Computed redesign of a 90-residue minibinder against the VirB7 lipoprotein

The target was the putative lipoprotein VirB7 of a type IV secretion system, a small protein belonging to the machinery that bacteria use to move DNA or proteins out of the cell. The sequence modelled may be one domain of it.

Target sequence: MKKMILILGMALTLTACQKLPEPVCYGRAMVGGVDTGVPIYAIKKEGHYTLYRAGSVFNWRWVGSGAFTSLSSCPKI

The site combined strand residues (Lys44, Glu46, Tyr49, Leu51, Arg53, Arg61, Trp62, Val63) with neighbouring loops (including Gly47, His48, Phe58 and Asn59) and parts of the N-terminal segment. It therefore offered greasy and aromatic surface beside several positive charges.

Starting binder sequence: SKKVQKLKDKYQKKLDKLKKEVEKKDNKELKEYYEMFKNNIQMNLKDLEGMIQEGKSEGASEAEEEALIAIIEANMDEIISYLKDMIKAQ

Modelled complex:
């Protein structure tokens, strides 16, 4: 019970006490007018759609390339 | 679109049921997580709606659209599952 709450909280805050996904790359995005690095945990391609599983401000959503100012550090798929 | 509205209705119903359970627990922290996950689901649906419109203008097929929807739906189901487990653990 407390483990599940702790795991969810730790996944959002990154701690050594939890299993955390490893980012595959970092995208650049404008957050409140500031160019910010955003961890990307997965990339999927579905025809015309390329989806990035993004943390930080995107909070584990799948977002399109239009959310980023740069994806140059990400593998091309 | 009709498909996105159907999803909005589906997840709103799931969230309404869970809200009742959250309120029974009288736990401030659990209520805060509920609101965070509700907002995440709402943003998933908003982002999905935008991507579908962009894809239509770029010639995305109905099959590609269905695949996109399935990906976003799986993410929202994961969020619902986490919230259900939190409520049960309280």
């Amino acid at each position: 019970m407390k483990k599940m709450i702790l795991i969810l909280g730790m996944a959002l805050t990154l701690t050594a006490c939890q299993k955390l996904p490893e980012p595959v790359c970092y995208g650049r995005a404008m957050v409140g007018g500031v160019d910010t690095g955003v961890p990307i945990y997965a990339i999927k391609k579905e025809g015309h759609y390329t989806l990035y599983r993004a943390g930080s401000v995107f909070n584990w959503r799948w977002v399109g390339s239009g959310a980023f100012t740069s994806l140059s550090s990400c593998p091309k798929i | 679109s009709k498909k996105v509205q159907k999803l909005k209705d589906k997840y709103q119903k799931k969230l309404d049921k869970l809200k009742k359970e959250v309120e029974k627990k009288d736990n401030k922290e659990l209520k805060e997580y509920y609101e965070m996950f509700k907002n995440n689901i709402q943003m998933n649906l908003k982002d999905l709606e935008g991507m579908i419109q962009e894809g239509k203008s770029e010639g995305a097929s109905e099959a590609e659209e269905e695949a996109l929807i399935a990906i976003i739906e799986a993410n929202m189901d994961e969020i619902i599952s986490y919230l259900k487990d939190m409520i049960k653990a309280q």

The binder met this surface mainly with its second and third helices and the loop between them. Both the structures and the verdicts on binding were computed, and none was measured. Every change described was made in the binder, never in the target, and each trial was compared with the best design so far, the parent.

Trial 1 made p.Asn44Asp/p.Ala60Tyr. Asn44, on helix 2, lay against target Arg61; Ala60, in the loop, touched target His48 and Tyr49. The pair was a predicted upgrade to binding and became the parent. Asp44 formed a salt bridge with Arg61, Tyr60 covered the same two residues as Ala60, and the binder shifted slightly in its modelled position. An added negative charge and a larger aromatic surface both plausibly suited the site, but their shares cannot be separated.

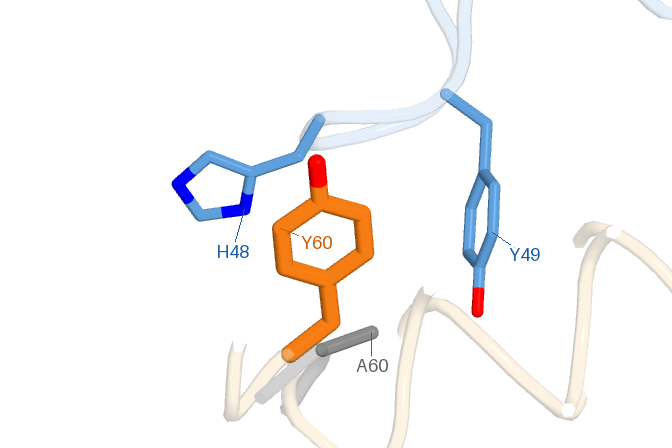
p.Ala60Tyr in the loop, with the old side chain gray, the new one orange and target His48 and Tyr49 blue. The close-ups each come from a single predicted structure, whose polar contacts are dashed; only those that persist from model to model count as bonds in the text.

Trial 2 made p.Tyr33Lys/p.Tyr60Gly. Tyr33, on helix 2, rested on target Ile5, and Tyr60 covered target His48 and Tyr49. With both changes made, the binder was predicted to bind far worse, so the parent stayed. The model gave no reliable placement. Losing two aromatic side chains from greasy contacts is a likely cause.

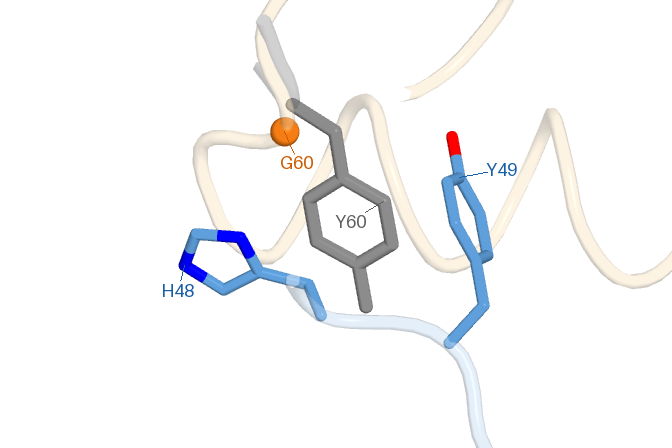
p.Tyr60Gly beside target His48 and Tyr49.

Trial 3 made p.Asn40Leu/p.Glu65Met. Asn40, on helix 2, contacted and hydrogen-bonded target Arg61, while Glu65, on helix 3, only grazed target Tyr49. Binding came out much weaker than for the parent, by prediction, and the pair was dropped. No dependable interface was modelled. Leucine cannot replace the hydrogen bond of Asn40, which may have contributed.

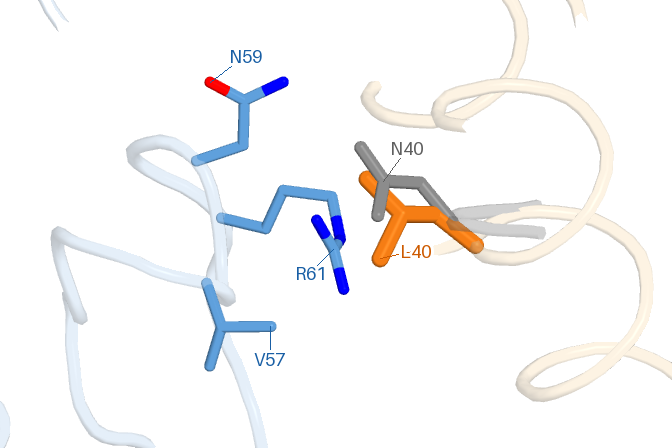
p.Asn40Leu laid onto the parent's pose, near target Val57, Asn59 and Arg61.

Trial 4 made p.Asn75Asp. On helix 3, Asn75 lay against target Arg61 and hydrogen-bonded the backbone of target Trp62. The predicted consequence was strengthened binding, and the change was carried forward. Asp75 formed a salt bridge with target Arg53. The binder also shifted, and Asp47 regained a salt bridge with Arg61 that the starting design had shown. The new negative charge probably helped beside these arginines.

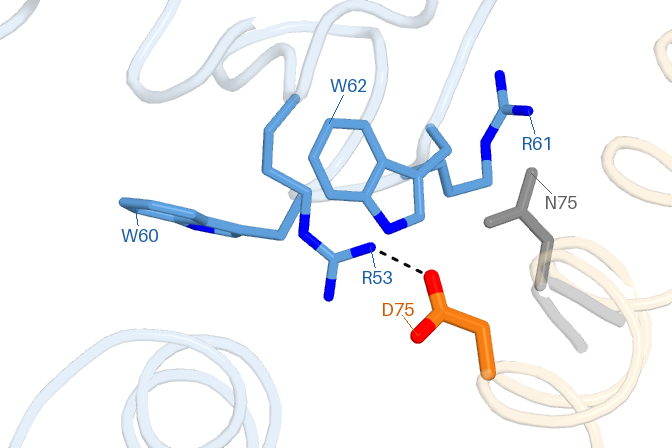
p.Asn75Asp near target Arg53, Trp60, Arg61 and Trp62.

Trial 5 made p.Glu64Asp/p.Leu68Phe, both on helix 3. Glu64 touched target Gly47, His48 and Tyr49 and hydrogen-bonded both the side chain and backbone of His48; Leu68 lay on target Tyr49 and Leu51. The double change was a large predicted downgrade to binding, and the parent was kept. The docked position was no longer trustworthy. The shorter acid and the bulkier ring may each have fitted poorly.

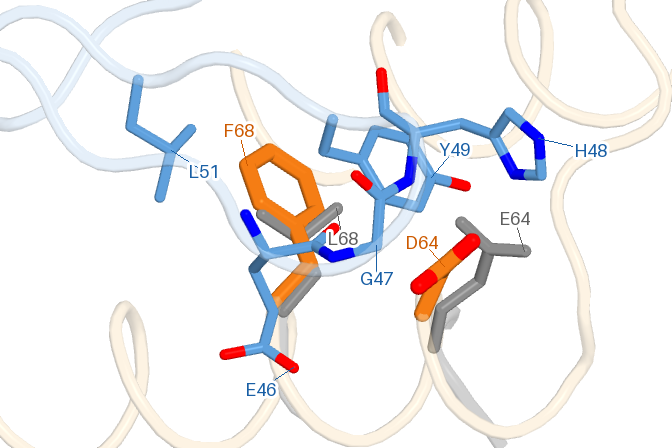
p.Glu64Asp/p.Leu68Phe laid onto the parent's pose, near target Glu46, Gly47, His48, Tyr49 and Leu51.

Trial 6 made p.Glu29Lys. Glu29, near the start of helix 2, made only a marginal contact with target Lys2. The binder was predicted to bind about equally well, and the parent was not replaced. Lys29 had no lasting contact. The binder shifted, and Asp47 exchanged its salt bridge with target Arg61 for a hydrogen bond to the backbone of target Gly64. Position 29 probably lies too far out for its charge to matter much.

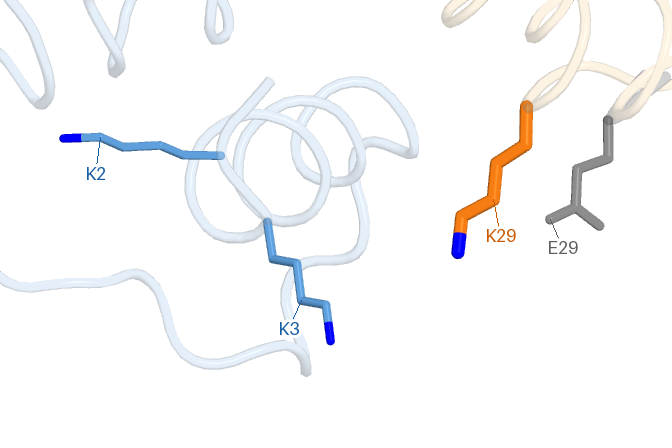
p.Glu29Lys near target Lys2 and Lys3.

Trial 7 made p.Met43Arg/p.Glu64Lys. Met43, on helix 2, lay against target Arg61, and Glu64 held target His48 as before. Predicted binding came out far weaker than for the parent, which remained in place. The complex could not be placed with confidence. Setting a positive charge beside Arg61 and reversing the charge at position 64 are both plausible causes.

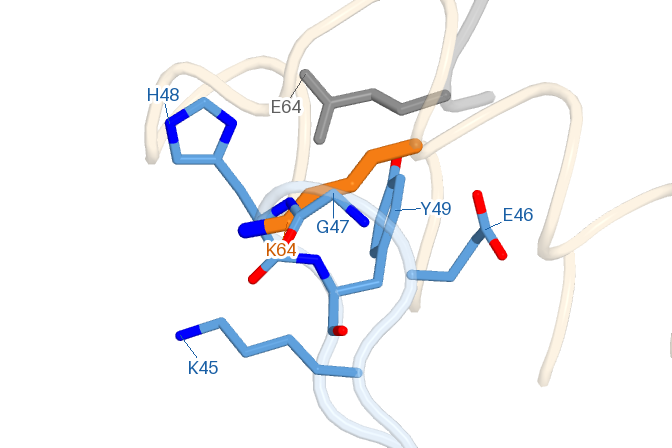
p.Glu64Lys laid onto the parent's pose, near target Lys45, Glu46, Gly47, His48 and Tyr49.

Trial 8 made p.Glu65Thr alone. Glu65 had only a slight contact with target Tyr49. The consequence was a severe predicted weakening of binding, and the change was discarded. The model again lost a firm docking position. So small a contact does not explain so large a loss.

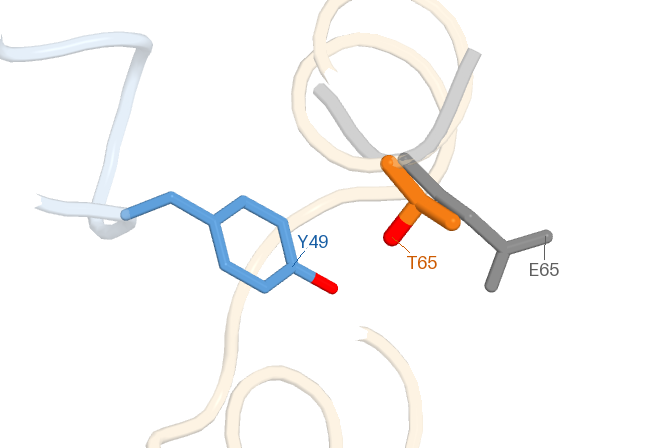
p.Glu65Thr laid onto the parent's pose, beside target Tyr49.

Trial 9 made p.Asp44Glu/p.Asp75Tyr. Asp44 held target Arg61 and Asp75 held target Arg53, each through a salt bridge. Together the changes were a steep predicted downgrade to binding, and the parent stood. Glu44 moved to target Trp62, contacting it and hydrogen-bonding its backbone, while Tyr75 lay across Arg53, Arg61 and Trp62. Both salt bridges were gone, and Ile71 lost its contact with Trp62. The extra length at 44 and the bulk at 75 may both have disturbed the fit.

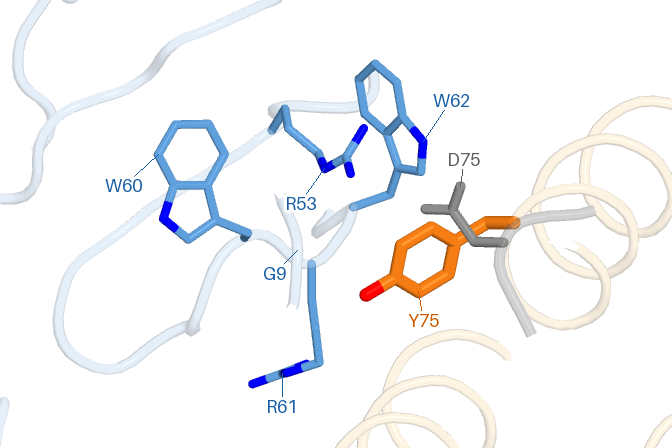
p.Asp75Tyr near target Gly9, Arg53, Trp60, Arg61 and Trp62.

Trial 10 made p.Asp75Trp/p.Gln90Phe. Asp75 still paired with target Arg53; Gln90, at the C-terminus, had no steady contact. With these changes the binder was predicted to bind far worse, and neither was kept. No reliable interface emerged. A large, uncharged ring in place of a small acid is a likely problem at 75, although the second change clouds the comparison.

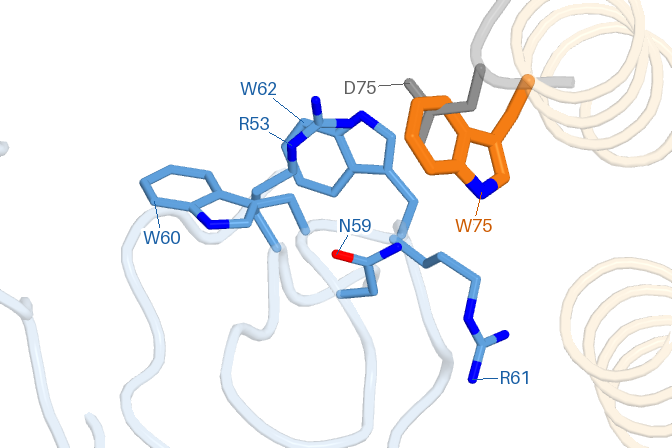
p.Asp75Trp near target Arg53, Asn59, Trp60, Arg61 and Trp62.

Trial 11 made p.Gly50Arg/p.Ile79Thr. Neither Gly50, on helix 2, nor Ile79, on helix 3, had a steady contact with the target. Binding came out stronger than for the parent, as predicted, and the pair was carried forward. Arg50 lay against target Gly66, and Thr79 hydrogen-bonded target Arg61. The binder also shifted, with Met43 now on target Phe58 and Asp47 on target Val63 and the backbone of Gly64. New contacts from both positions may have helped, but neither was tested alone.

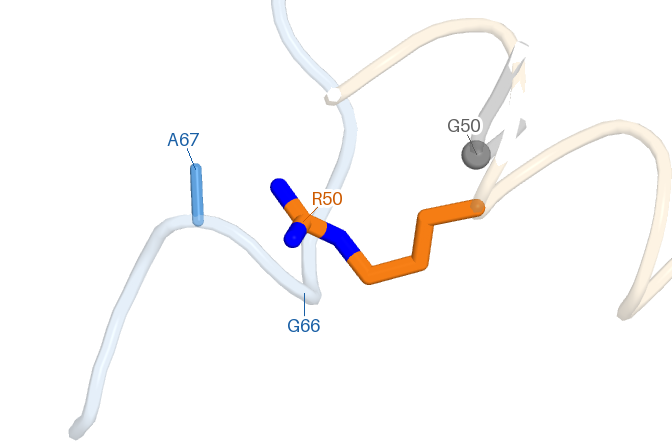
p.Gly50Arg near target Gly66 and Ala67.

Trial 12 made p.Ile52Val. Ile52, on helix 2, brushed target Tyr49. The expected consequence was essentially preserved binding, and the parent was retained. Val52 kept the same light contact. Removing a little greasy bulk seemingly mattered little here.

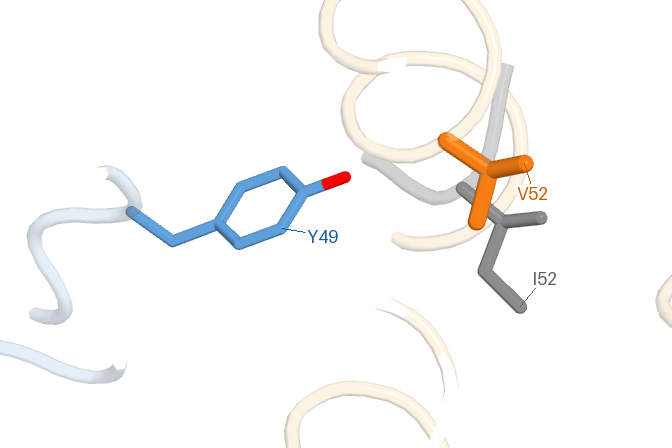
p.Ile52Val beside target Tyr49.

Trial 13 made p.Leu68Tyr alone. Leu68 lay on target Tyr49 and Leu51. The change was a large predicted downgrade to binding and was rejected. The model found no settled pose. This greasy spot may accept little change in side-chain shape.

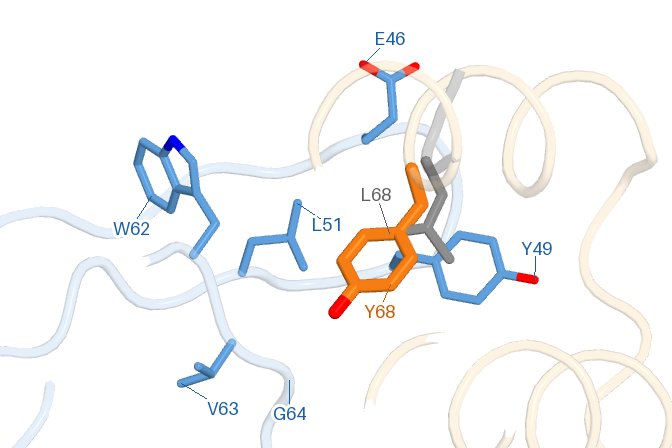
p.Leu68Tyr laid onto the parent's pose, near target Glu46, Tyr49, Leu51, Trp62, Val63 and Gly64.

Trial 14 made p.Leu68Met, at the same contact with target Tyr49 and Leu51. The binder was predicted to bind far worse, and the parent was unchanged. Confidence in the docking was lost again. Methionine is also greasy, so greasiness alone appears insufficient; its different shape may matter.

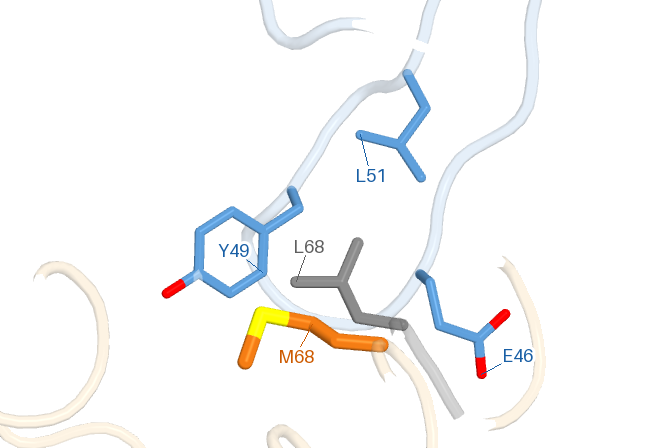
p.Leu68Met near target Glu46, Tyr49 and Leu51.

Trial 15 made p.Leu68Met/p.Ser81Gln. Leu68 had the contacts just described, and Ser81, on helix 3, had none that lasted. Predicted binding came out much weaker than for the parent, which was kept. No credible placement was obtained. The result matched that of p.Leu68Met alone, so Gln81 gave no sign of a rescue.

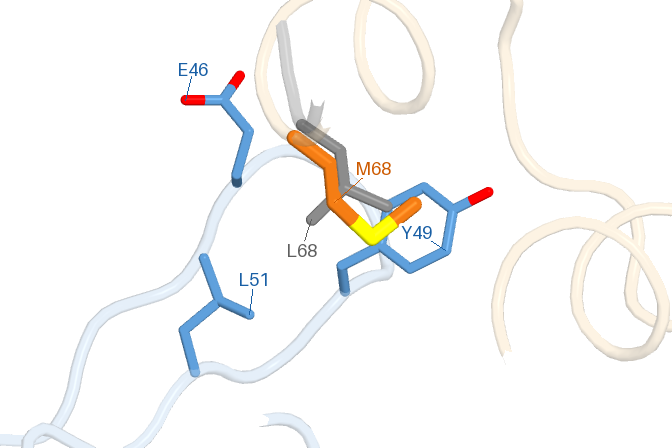
p.Leu68Met from the double change with p.Ser81Gln, laid onto the parent's pose near target Glu46, Tyr49 and Leu51.

Trial 16 made p.Asp75Gln/p.Thr79Gln. Asp75 formed a salt bridge with target Arg53, touched Arg61 and hydrogen-bonded the backbone of Trp62; Thr79 hydrogen-bonded Arg61. The predicted consequence was roughly preserved binding, and the parent stayed. Gln75 kept the Arg61 and Trp62 contacts but lost the salt bridge, and Gln79 only skimmed Asn59 and Arg61. Ile71 and Ile72 also lost contacts with Trp62. The polar contacts that remained at 75 may have offset part of this.

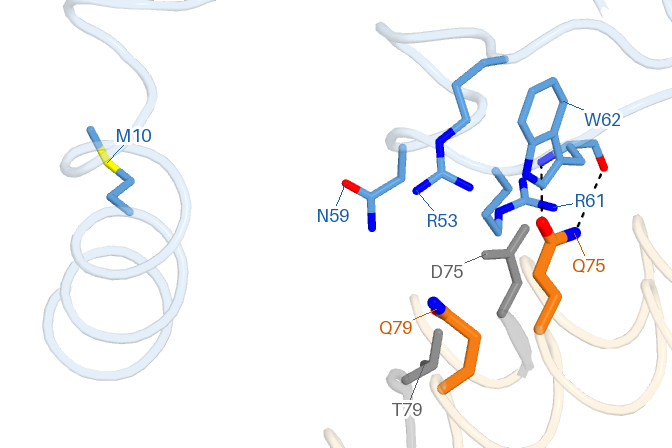
p.Asp75Gln/p.Thr79Gln near target Met10, Arg53, Asn59, Arg61 and Trp62.

Trial 17 made p.Leu68Met/p.Asp85Glu. Leu68 again covered target Tyr49 and Leu51, while Asp85, on helix 3, had no steady contact. The pair was a large predicted downgrade to binding and was not adopted. The modelled interface was unreliable. Methionine at 68 is the likelier source, since it had the same outcome alone.

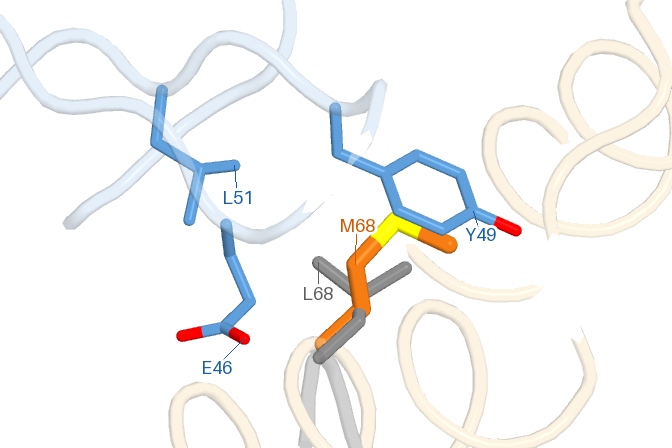
p.Leu68Met from the double change with p.Asp85Glu, laid onto the parent's pose near target Glu46, Tyr49 and Leu51.

Trial 18 made p.Asn27Asp/p.Tyr60Ser. Asn27, in a loop, had no steady contact, and Tyr60 covered target His48 and Tyr49. The binder was predicted to bind worse, and the parent was kept. Asp27 still reached nothing. Ser60 touched both residues and hydrogen-bonded Tyr49, but Glu64 lost its contact with Tyr49 and its hydrogen bond to the backbone of His48. Serine's smaller surface may have been a poor exchange for the aromatic ring.

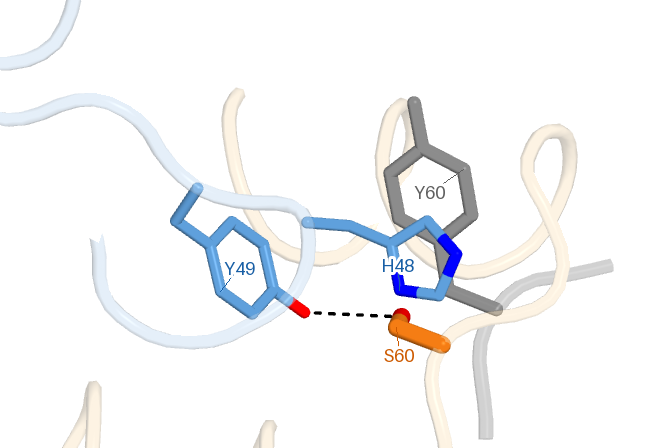
p.Tyr60Ser beside target His48 and Tyr49.

The best design overall was therefore the one from trial 11, carrying p.Asn44Asp, p.Gly50Arg, p.Ala60Tyr, p.Asn75Asp and p.Ile79Thr. It was predicted to bind far better than the starting design.

Best binder sequence: SKKVQKLKDKYQKKLDKLKKEVEKKDNKELKEYYEMFKNNIQMDLKDLERMIQEGKSEGYSEAEEEALIAIIEADMDETISYLKDMIKAQ

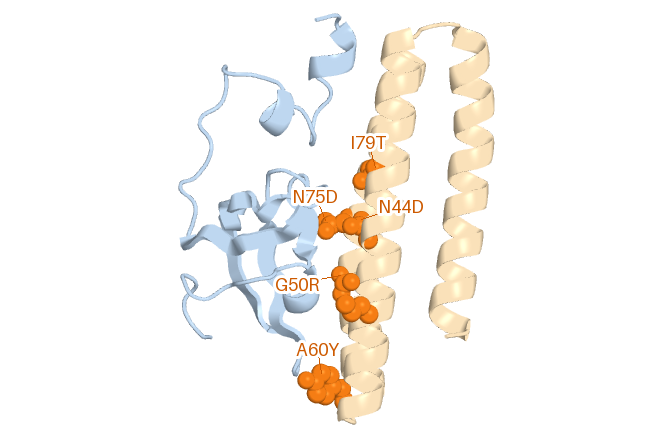
The whole final complex, with the target pale blue, the binder pale orange and the side chains that differ from the start as orange spheres.

For this target, the predictions favored a greasy core flanked by well-placed acids. Leu68, on target Tyr49 and Leu51, was the clearest requirement: methionine and tyrosine were each strongly disfavored alone, and phenylalanine was disfavored in a pair. Ile71 and Ile72 supplied further greasy contact around target Trp62, though neither was varied. In the loop, tyrosine at 60 was favored over the smaller residues tried, always alongside another change.

The target's arginines favored short acids. Asp44 paired with Arg61, and its longer relative glutamate did poorly in a double change. At 75, aspartate improved on asparagine by itself; glutamine was tolerated together with a change at 79, whereas tyrosine and tryptophan fared badly in pairs. Glu64, which held His48, is best kept, since aspartate and lysine both appeared in disfavored pairs. Glu65 also deserves caution: threonine alone was strongly disfavored, for reasons the contacts do not show. Positions 29 and 52 looked more forgiving of the single changes tried. Overall, the predictions advise against altering Leu68, placing large rings at 75, or adding positive charge near Arg61 at position 43, though that last warning rests on one double change.